User: I have a nanobody (VHH) of 121 residues and a target, the plasmid stabilization protein from Collinsella, possibly one domain of it. I'd like to go through a series of mutations to the binder and learn what each does.

Target sequence: MAYRVYFANSVLDFIDEHVTSERVFERIEAYRELLESYPYLGAAYDPEYAAAQPPIPCRRLPIPDTPFTMYYAVDDEAQAVNVFYLDFSAANPRYRFRYLD
Starting binder sequence: QVQLVESGGGLVQAGGSLRLSCAASGFTDPIVMVYWYRQAPGKEREWVAAINWISGRTRYADSVKGRFTISRDNAKNTVYLQMNSLKPEDTAVYYCNVLTLSPGLEISEYWGQGTQVTVSA

Backbone model:
């Protein structure tokens, strides 16, 4: 059963602002599609990581061959994945989760 | 041992067609995505086409939409790129790129050796 994978509006805005390459955009889209079949592909985010606490329990998925990391929550009852944050993998964790819907 | 072998390249006149193949063998983990890339001398490698192995969904770079078609034969573990209405600017080495997913949910990437496509005016 495939999950429905949603990008939050703030993630779409981030993509519009920072993704200028067809190759990188396609990598992001490919991993969004992989999450439809493999919602647990990313690693569970440490909820005790003091420098950057997420607004909800989530998973972290660095996207290979891009500078970006995807953060998402899985709702198994709804069979949905909410990609609520996207940021540069090298970004300072103190500023993580600062633009949210 | 994992092998990816591209074939089908060659010299063709503008307006012509070629069909590239990428034959995958020796994979123990399931394939999840396959890409075609190309690289002309002195230029960066550019993405050309993608196929999601699970869903069959395809995507194309703007420069090749309507002219190129990516497809697969699951029984042969082979991916194809049908290239029609070829232009001199399509001249490049074409590479297939295969992504697999392990039981531990790790992605591995594999690249073929490339096949030369030359389109003369």
């Amino acid at each position: 059963m495939a999950y429905r994978v949603y990008f939050a509006n703030s993630v779409l805005d981030f993509i519009d602002e920072h993704v200028t390459s067809e190759r990188v955009f396609e990598r992001i889209e490919a991993y969004r599609e992989l999450l439809e079949s493999y919602p647990y592909l990313g690693a569970a985010y440490d909820p005790e990581y003091a420098a950057a606490q997420p607004p909800i329990p989530c998973r972290r998925l660095p996207i290979p061959d891009t500078p970006f990391t995807m953060y998402y929550a899985v709702d198994d009852e709804a069979q949905a994945v909410n990609v609520f944050y996207l940021d540069f993998s090298a970004a300072n964790p103190r500023y993580r989760f600062r633009y949210l819907d | 041992q994992v092998q990816l072998v591209e074939s089908g390249g060659g010299l063709v006149q503008a307006g012509g067609s070629l069909r590239l193949s990428c034959a995958a063998s020796g994979f123990t983990d399931p394939i999840v995505m396959v890409y075609w890339y190309r690289q002309a001398p002195g230029k960066e490698r550019e993405w050309v086409a993608a196929i999601n192995w699970i869903s069959g969904r395809t995507r194309y770079a703007d420069s090749v939409k309507g002219r190129f078609t990516i497809s697969r034969d699951n029984a042969k573990n082979t991916v194809y790129l049908q290239m029609n209405s070829l232009k001199p600017e399509d001249t490049a080495v074409y590479y297939c790129n295969v992504l697999t997913l392990s039981p531990g949910l790790e992605i591995s990437e594999y690249w073929g050796q490339g096949t030369q496509v030359t389109v003369s005016a």

Where does the binder sit?

Model: Mostly on the target's helical stretch from Glu22 to Ser37, plus loop residues Tyr38, Tyr40, Leu41 and Asp65. That surface mixes acidic residues (Glu22, Glu26, Glu29, Glu33), basic ones (Arg23, Arg27, Arg32) and a greasier end around Leu34, Tyr38 and Leu41. Both chains are numbered sequentially as shown, so binder numbers may differ from antibody schemes. Structures and binding effects alike are computed, not measured, and may be mistaken. At each step the mutation is made in the parent, the best design so far.

User: Start in CDR2 with Asn52Arg + Arg59Lys. I would be grateful to learn whether this variant is expected to keep, gain or lose binding to the target.

Model: In the parent, binder Asn52 hydrogen-bonds to the target's Glu33, while binder Arg59 forms a salt bridge with Glu26 and lies against Glu29. The double mutant is likely to lose binding, by a plain margin, so the parent stays. Arg52 does gain salt bridges with Glu26 and Glu33, but Lys59 hardly reaches Glu26, and binder Arg57 no longer packs against Glu33. Perhaps the new charge pairs don't make up for what Arg59 supplied, though the two mutations can't be separated.

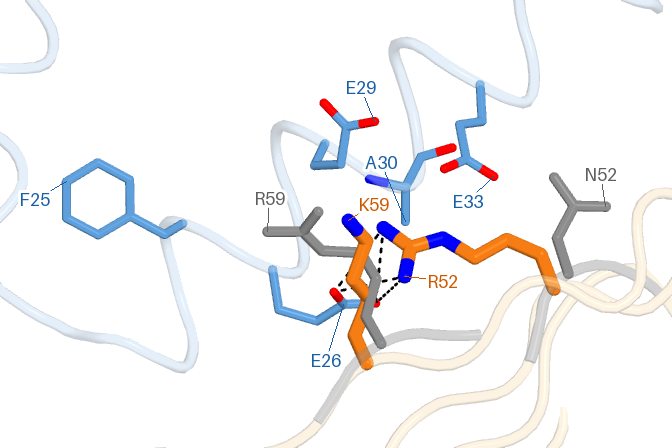
Close-up of Asn52Arg + Arg59Lys, old side chains gray and new ones orange, near the target's Glu26, Glu29 and Glu33 in blue. Dashes in these pictures mark polar contacts in a single prediction; a bond that most other predictions lack is treated as absent in the text.

User: Rate Val32Phe + Ile54Leu as a modification to the binder's binding.

Model: Binder Val32, in CDR1, rests on the target's Leu34, and Ile54, in CDR2, rests on Tyr38. Harmful, most likely, and by a large margin; the parent is unchanged. The model finds no placement it trusts for this variant, so there are no new contacts to read. Both replacements are still hydrophobic, so loss of greasy character is not the explanation. Phe's extra bulk may be a problem, but that is only a guess.

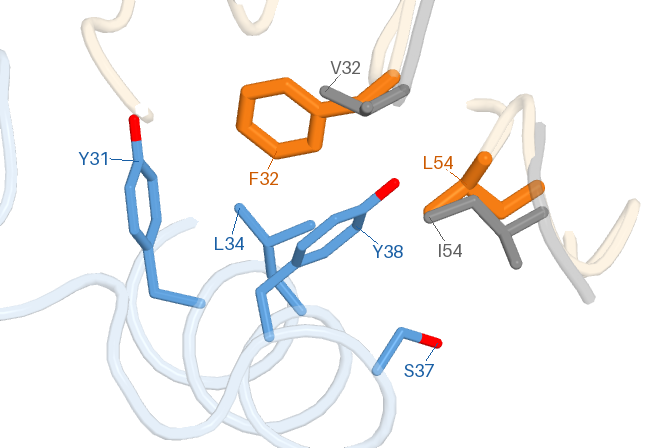
Close-up of Val32Phe + Ile54Leu near the target's Leu34, Ser37 and Tyr38.

User: Does Arg57Trp + Arg59Thr disrupt the binder's association with the target?

Model: Both arginines are in CDR2. Arg57 pairs with the target's Glu33 and Glu36, although it also sits near the like-charged Arg32. Arg59 pairs with Glu26 and packs on Glu29. Yes, association is predicted to be disrupted, severely, and the parent stays. The variant has no reliable modelled pose. A likely reason is that two positive charges facing an acidic patch are gone, and neither Trp nor Thr can form a salt bridge.

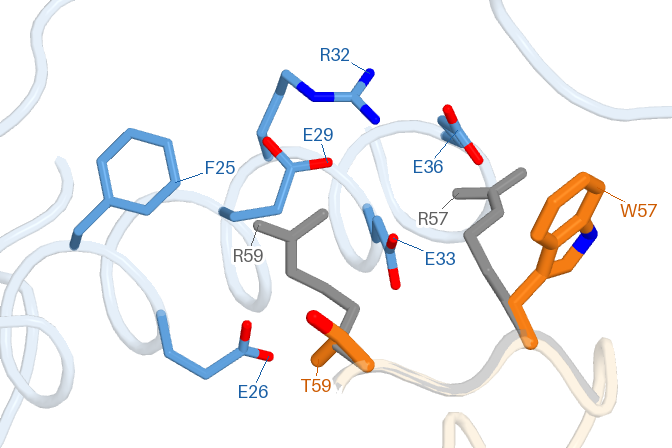
Arg57Trp + Arg59Thr laid onto the parent's pose, near the target's Glu26, Glu29, Glu33 and Glu36.

User: Next, Asn52Ser + Leu105Phe: does it leave binding intact?

Model: Asn52 makes its hydrogen bond to the target's Glu33, and Leu105, in CDR3, packs on Tyr40 and Leu41. No, it is predicted to impair binding, plainly though not drastically. The parent carries on. Ser52 keeps a hydrogen bond to Glu33, and binder Ser55 adds another, but Phe105 touches only Leu41 and Arg57 loses its packing on Glu33. The lost packing may outweigh the added hydrogen bond; which mutation matters more is unresolved.

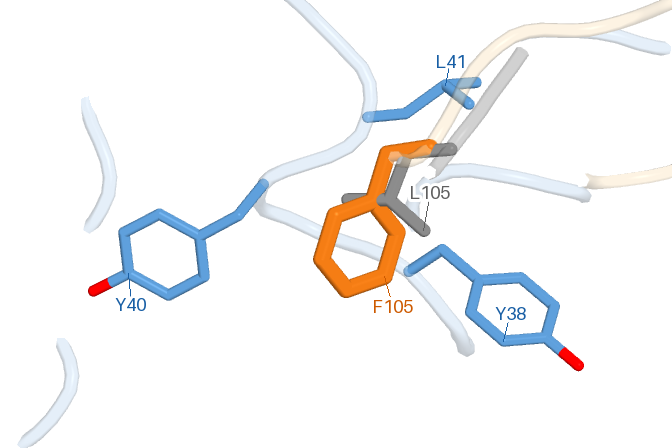
Close-up of Leu105Phe near the target's Tyr38, Tyr40 and Leu41.

User: Now a single change, Val32Met. Predict the direction in which it shifts affinity for the target.

Model: Val32 is the CDR1 residue resting on the target's Leu34. Downward; affinity likely drops, by a plain margin, and the parent is kept. Oddly, Met32 keeps Leu34 and adds Tyr38. Elsewhere, binder Arg45 gains a salt bridge with Asp65 but also comes near the like-charged Arg23. The contacts don't really explain the decline.

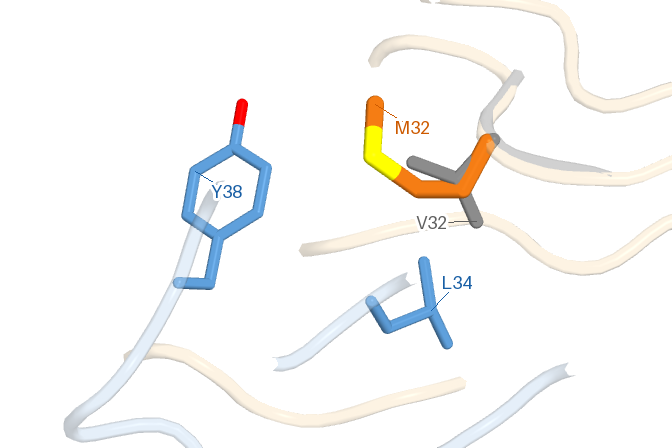
Close-up of Val32Met near the target's Leu34 and Tyr38.

User: I'm tempted to drop Tyr35Phe + Arg59Tyr from the panel. Would that mean missing a better binder?

Model: Tyr35, in CDR1, packs on the target's Glu26, the same residue that Arg59 holds by a salt bridge while packing on Glu29. No, drop it; binding is predicted to decline, plainly, and the parent stands. Phe35 shifts to Arg27 and Ala30. Tyr59 packs on Glu26 and Glu33 and hydrogen-bonds to Glu33, while Leu105 loses Leu41. Tyr59 carries no positive charge to replace the lost salt bridge, which may be part of the cost, but Tyr35Phe could contribute too.

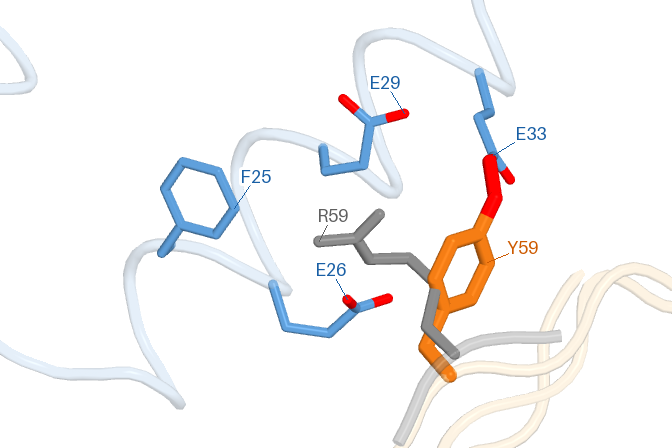
Close-up of Arg59Tyr near the target's Glu26, Glu29 and Glu33.

User: I would be grateful to learn whether the Met33Phe + Arg57Lys variant is expected to keep, gain or lose binding.

Model: Met33, in CDR1, packs on the target's Ala30 and Leu34. Arg57 pairs with Glu33 and Glu36, packs on Glu33 and sits near Arg32. Likely to gain binding, by a plain margin, so this double mutant becomes the parent. Phe33 keeps both contacts and adds Glu33. Lys57 keeps the Glu33 salt bridge, loses the one with Glu36, and remains near Arg32. The broader aromatic face of Phe33 is a plausible source of the gain, but the pair was only judged together.

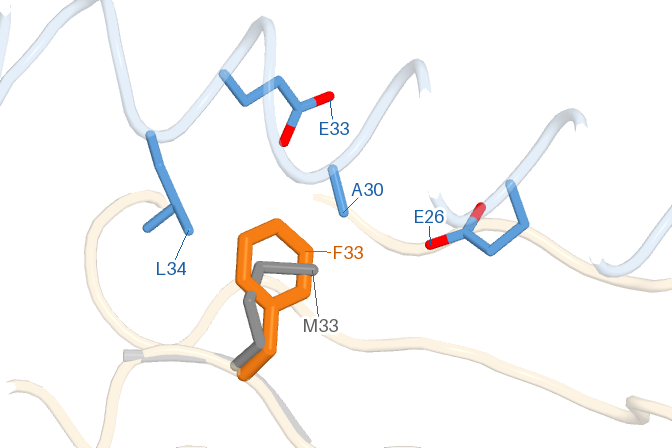
Close-up of Met33Phe near the target's Ala30, Glu33 and Leu34.

User: With that new parent, rate Asn52Leu as a modification to the binder's binding.

Model: Asn52 still hydrogen-bonds to the target's Glu33. Harmful, most likely, and strongly so; the parent stays. Leu52 packs on Ala30 and Glu33 but cannot hydrogen-bond through its side chain. Around it, Arg59 loses a salt bridge with Glu33 while gaining packing on Glu26, Phe33 swaps Glu33 for Tyr31, and binder Ile107 leaves Tyr31. The likely reason is a greasy side chain set against a charged one, where a polar partner suits better.

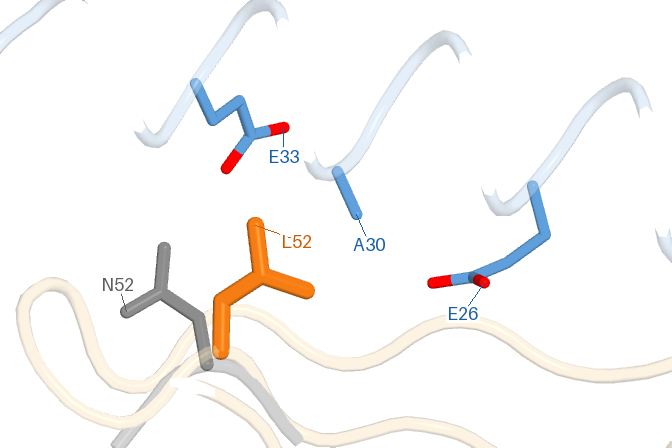
Close-up of Asn52Leu near the target's Glu26, Ala30 and Glu33.

User: Does Pro30Arg + Asn97Pro disrupt the binder's association with the target?

Model: Pro30, in CDR1, has no steady contact with the target, whereas Asn97, in CDR3, hydrogen-bonds to Arg27. No, association is predicted to be promoted, by a plain margin, and this becomes the parent. Arg30 now hydrogen-bonds to Tyr38, while Pro97 touches nothing steadily. Arg59 also gains packing on Glu26, and Ile107 loses Tyr31. Arg30's new bond may outweigh the one lost at position 97, but the mutations came together, so neither can be credited alone.

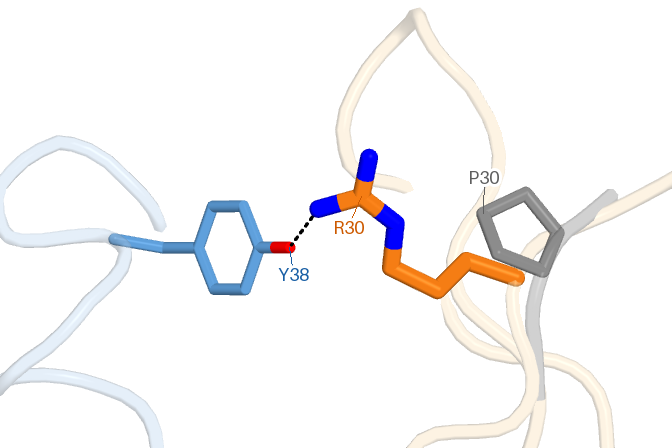
Close-up of Pro30Arg near the target's Tyr38.

User: Does Arg30Trp + Leu99Gly leave binding intact?

Model: Arg30 holds the hydrogen bond to the target's Tyr38; Leu99, in CDR3, only grazes Arg27. No, it is predicted to impair binding badly, so the parent is retained. The model can't settle on a pose. Losing the polar contact at position 30 could matter, and Gly99 may loosen the CDR3 loop, since glycine is flexible. The two effects can't be told apart.

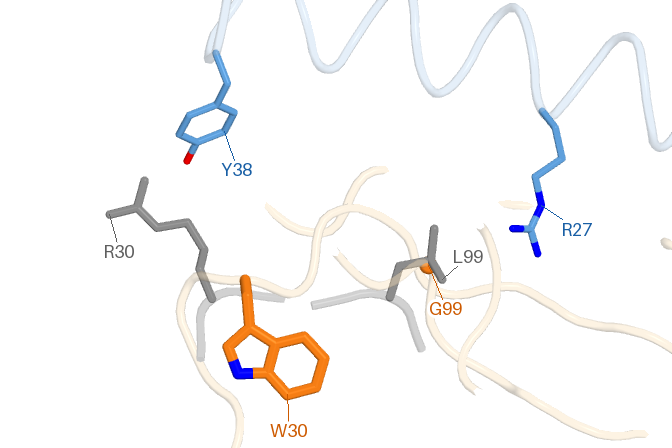
Arg30Trp + Leu99Gly laid onto the parent's pose, near the target's Arg27 and Tyr38.

User: Predict the direction in which Leu105Tyr shifts affinity for the target.

Model: In this parent, Leu105 packs on the target's Leu41. Neither direction; affinity is likely about unchanged, and the parent is not replaced. Tyr105 touches Tyr38, Tyr40 and Leu41, so it reaches more of the target without a predicted benefit. Evidently a larger contact list isn't enough by itself, and the contacts don't say why.

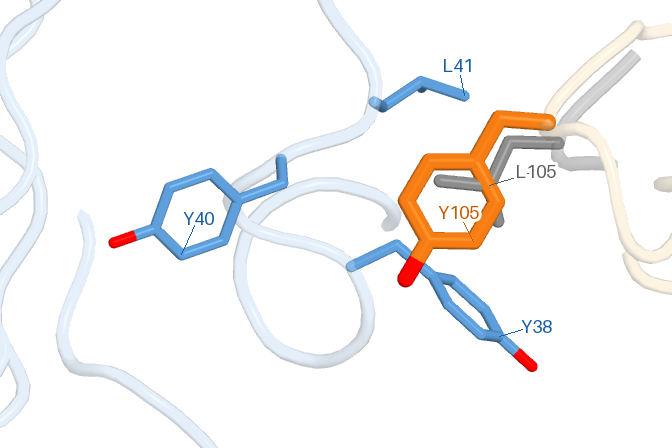
Close-up of Leu105Tyr near the target's Tyr38, Tyr40 and Leu41.

User: I'm tempted to drop Arg59Glu. Would that mean missing a better binder?

Model: Arg59 now makes salt bridges with the target's Glu26 and Glu33 and packs on Glu26 and Glu29. No, drop it; binding is predicted to fall sharply, and the parent stays. No dependable pose emerges. This is a single mutation, so the effect belongs to position 59, and the likely reason is simple: a negative side chain now faces three negative ones.

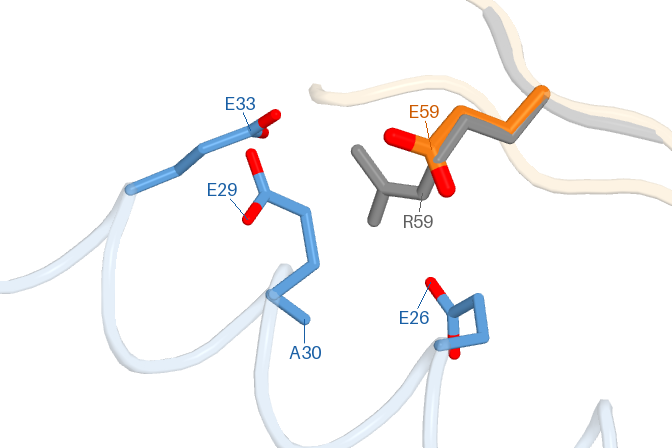
Arg59Glu laid onto the parent's pose, near the target's Glu26, Glu29 and Glu33.

User: I would be grateful to learn whether Val32Ile + Arg59Val is expected to keep, gain or lose binding.

Model: Val32 rests on the target's Leu34, and Arg59 has the salt bridges with Glu26 and Glu33 just described. Likely to lose binding, heavily; the parent is unchanged. Again there is no trustworthy pose. Val59 has no charge to offer the glutamates, which probably hurts, while the share due to the small change at position 32 is unknown.

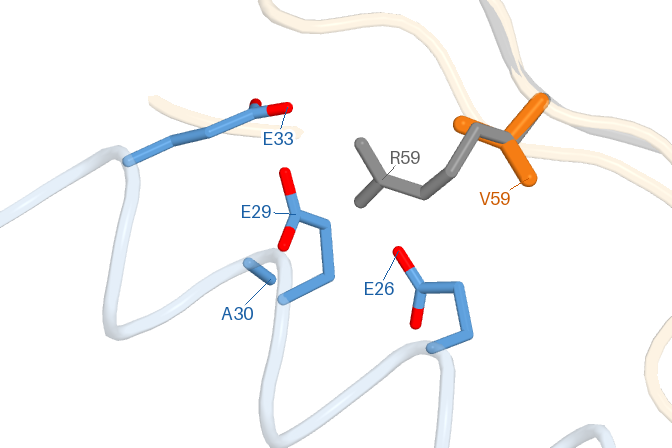
Arg59Val laid onto the parent's pose, near the target's Glu26, Glu29 and Glu33.

User: Rate Phe33Val + Ile54Met as a modification to the binder's binding.

Model: Phe33 packs on the target's Ala30, Glu33 and Leu34, while Ile54 lightly brushes Leu34, Ser37 and Tyr38. Harmful, most likely, and by a large margin, so the parent holds. Val33 makes no steady contact, whereas Met54 packs on Ser37 and Tyr38. Val is much smaller than Phe, and the contact lost at position 33 probably costs more than Met54 gains, though the pair wasn't split.

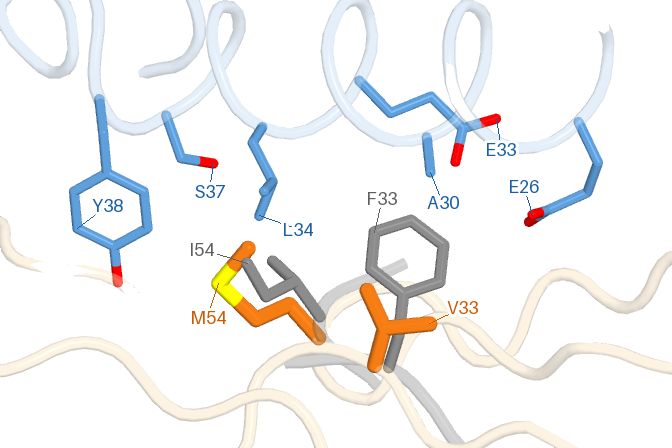
Close-up of Phe33Val + Ile54Met near the target's Ala30, Glu33, Leu34 and Tyr38.

User: Does Leu101Ile disrupt the binder's association with the target?

Model: Leu101, in CDR3, packs on the target's Tyr38. No, association is predicted to be promoted, by a plain margin, and Leu101Ile joins the parent. Ile101 still packs on Tyr38, and Leu105 now reaches Tyr38 as well. The side chains are the same size and equally greasy, so the gain may come from a slightly different shape that lets the neighbor in. As a single mutation, it earns the credit itself.

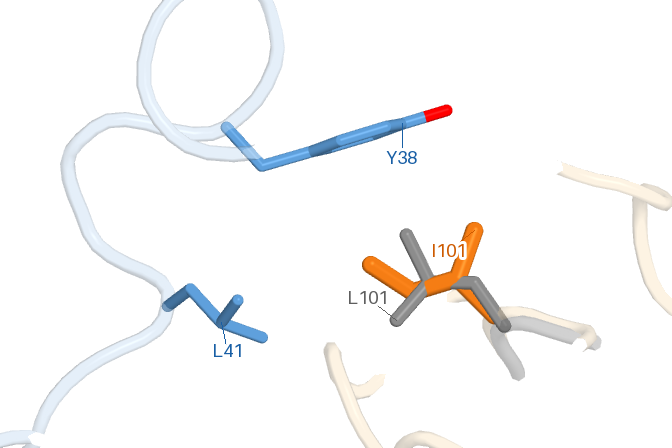
Close-up of Leu101Ile near the target's Tyr38 and Leu41.

User: Does Val32Gln leave binding intact?

Model: Val32 still sits against the target's Leu34. No, it is predicted to impair binding severely, and the parent stays. The model offers no confident placement. Gln puts a polar side chain where a hydrophobic one met a leucine, which is the likely reason.

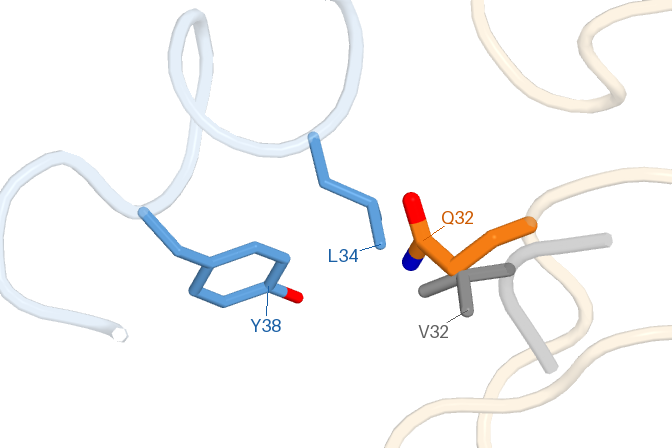
Close-up of Val32Gln near the target's Leu34 and Tyr38.

User: Predict the direction in which Ile54Asn + Arg59Trp shifts affinity for the target.

Model: Ile54 brushes the target's Ser37 and Tyr38; Arg59 pairs with Glu26 and Glu33 and packs on Glu26 and Glu29. Downward; affinity likely drops a long way, and the parent remains. Trp59 keeps the packing but has no charge for the salt bridges, and Asn54 touches nothing steadily. Phe33 also loses Glu33, and binder Tyr37 loses Arg23. The missing charge pairs are a reasonable suspect, with Ile54Asn a possible accomplice.

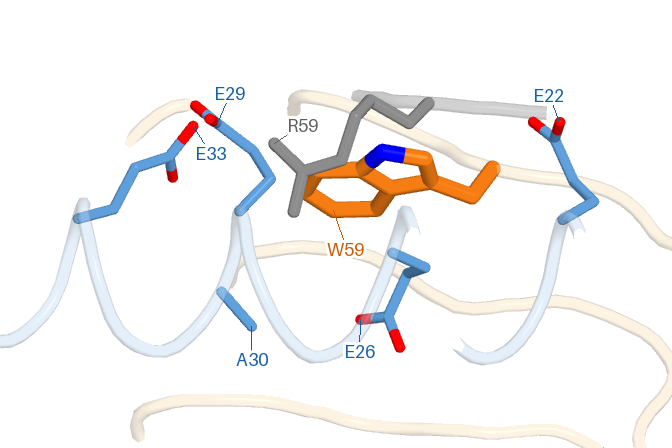
Close-up of Arg59Trp near the target's Glu22, Glu26, Glu29 and Glu33.

User: I'm tempted to drop Ile101Arg + Ile107Phe. Would that mean missing a better binder?

Model: Both are in CDR3: Ile101 packs on the target's Tyr38 and Ile107 on Leu41. No, drop it; binding is predicted to decline greatly, and the parent stays. There is no pose to rely on. A charged Arg in a greasy contact is a likely cause, but Ile107Phe may share the blame.

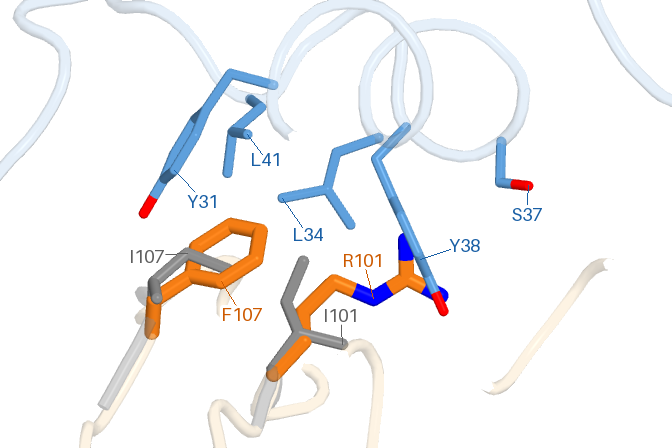
Ile101Arg + Ile107Phe laid onto the parent's pose, near the target's Leu34, Tyr38 and Leu41.

User: Which design is best overall?

Model: The parent from the Leu101Ile step. It differs from the start by Pro30Arg, Met33Phe, Arg57Lys, Asn97Pro and Leu101Ile, and is predicted to bind far better, with a confidently modelled interface.

Final binder sequence: QVQLVESGGGLVQAGGSLRLSCAASGFTDRIVFVYWYRQAPGKEREWVAAINWISGKTRYADSVKGRFTISRDNAKNTVYLQMNSLKPEDTAVYYCPVLTISPGLEISEYWGQGTQVTVSA

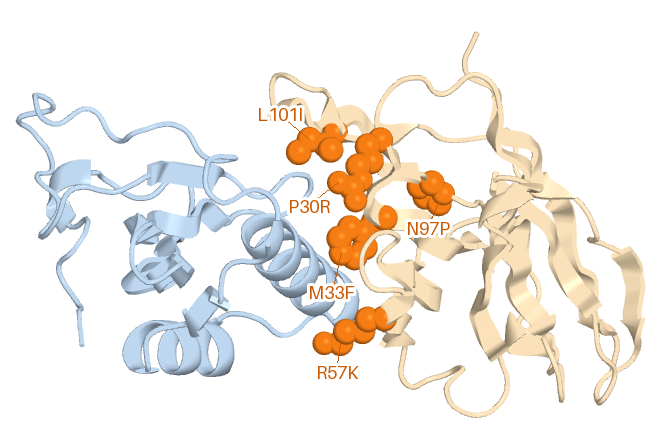
The whole final complex, target pale blue and binder pale orange, with the side chains that differ from the start as orange spheres.

User: So what does this target want from a binder?

Model: The predictions favor matching each part of the surface. Against the target's Glu26, Glu29 and Glu33, they favor Arg at binder position 59: all six replacements fared worse, though only Glu was tested alone. Position 57 suits a positive residue; Lys came in with a gain, and Trp with a large loss. Position 52 favors a small polar Asn that hydrogen-bonds to Glu33. Leu there, tested alone, was strongly unfavorable, and Arg and Ser appeared only in weaker pairs.

Near Ala30 and Leu34, keep Val at position 32, since even Met was worse and Gln much worse. A large aromatic looks good at position 33, with the caution that both tests there were pairs. Around Tyr38 and Leu41, Ile is favored at position 101, while position 105 accepts Leu or Tyr. Arg at position 30 probably helps by hydrogen-bonding to Tyr38. Ile at position 54 is best left alone, as every pair that changed it did much worse.

Some contacts were never varied, such as binder Trp47 on Glu22, Arg23 and Glu26, and the salt bridge from binder Glu109 to Arg27, so their importance is presumed. Above all, the predictions favor avoiding negative charge facing the glutamates and polar groups against Leu34, and they give no reason to expect that a longer list of contacts means stronger predicted binding.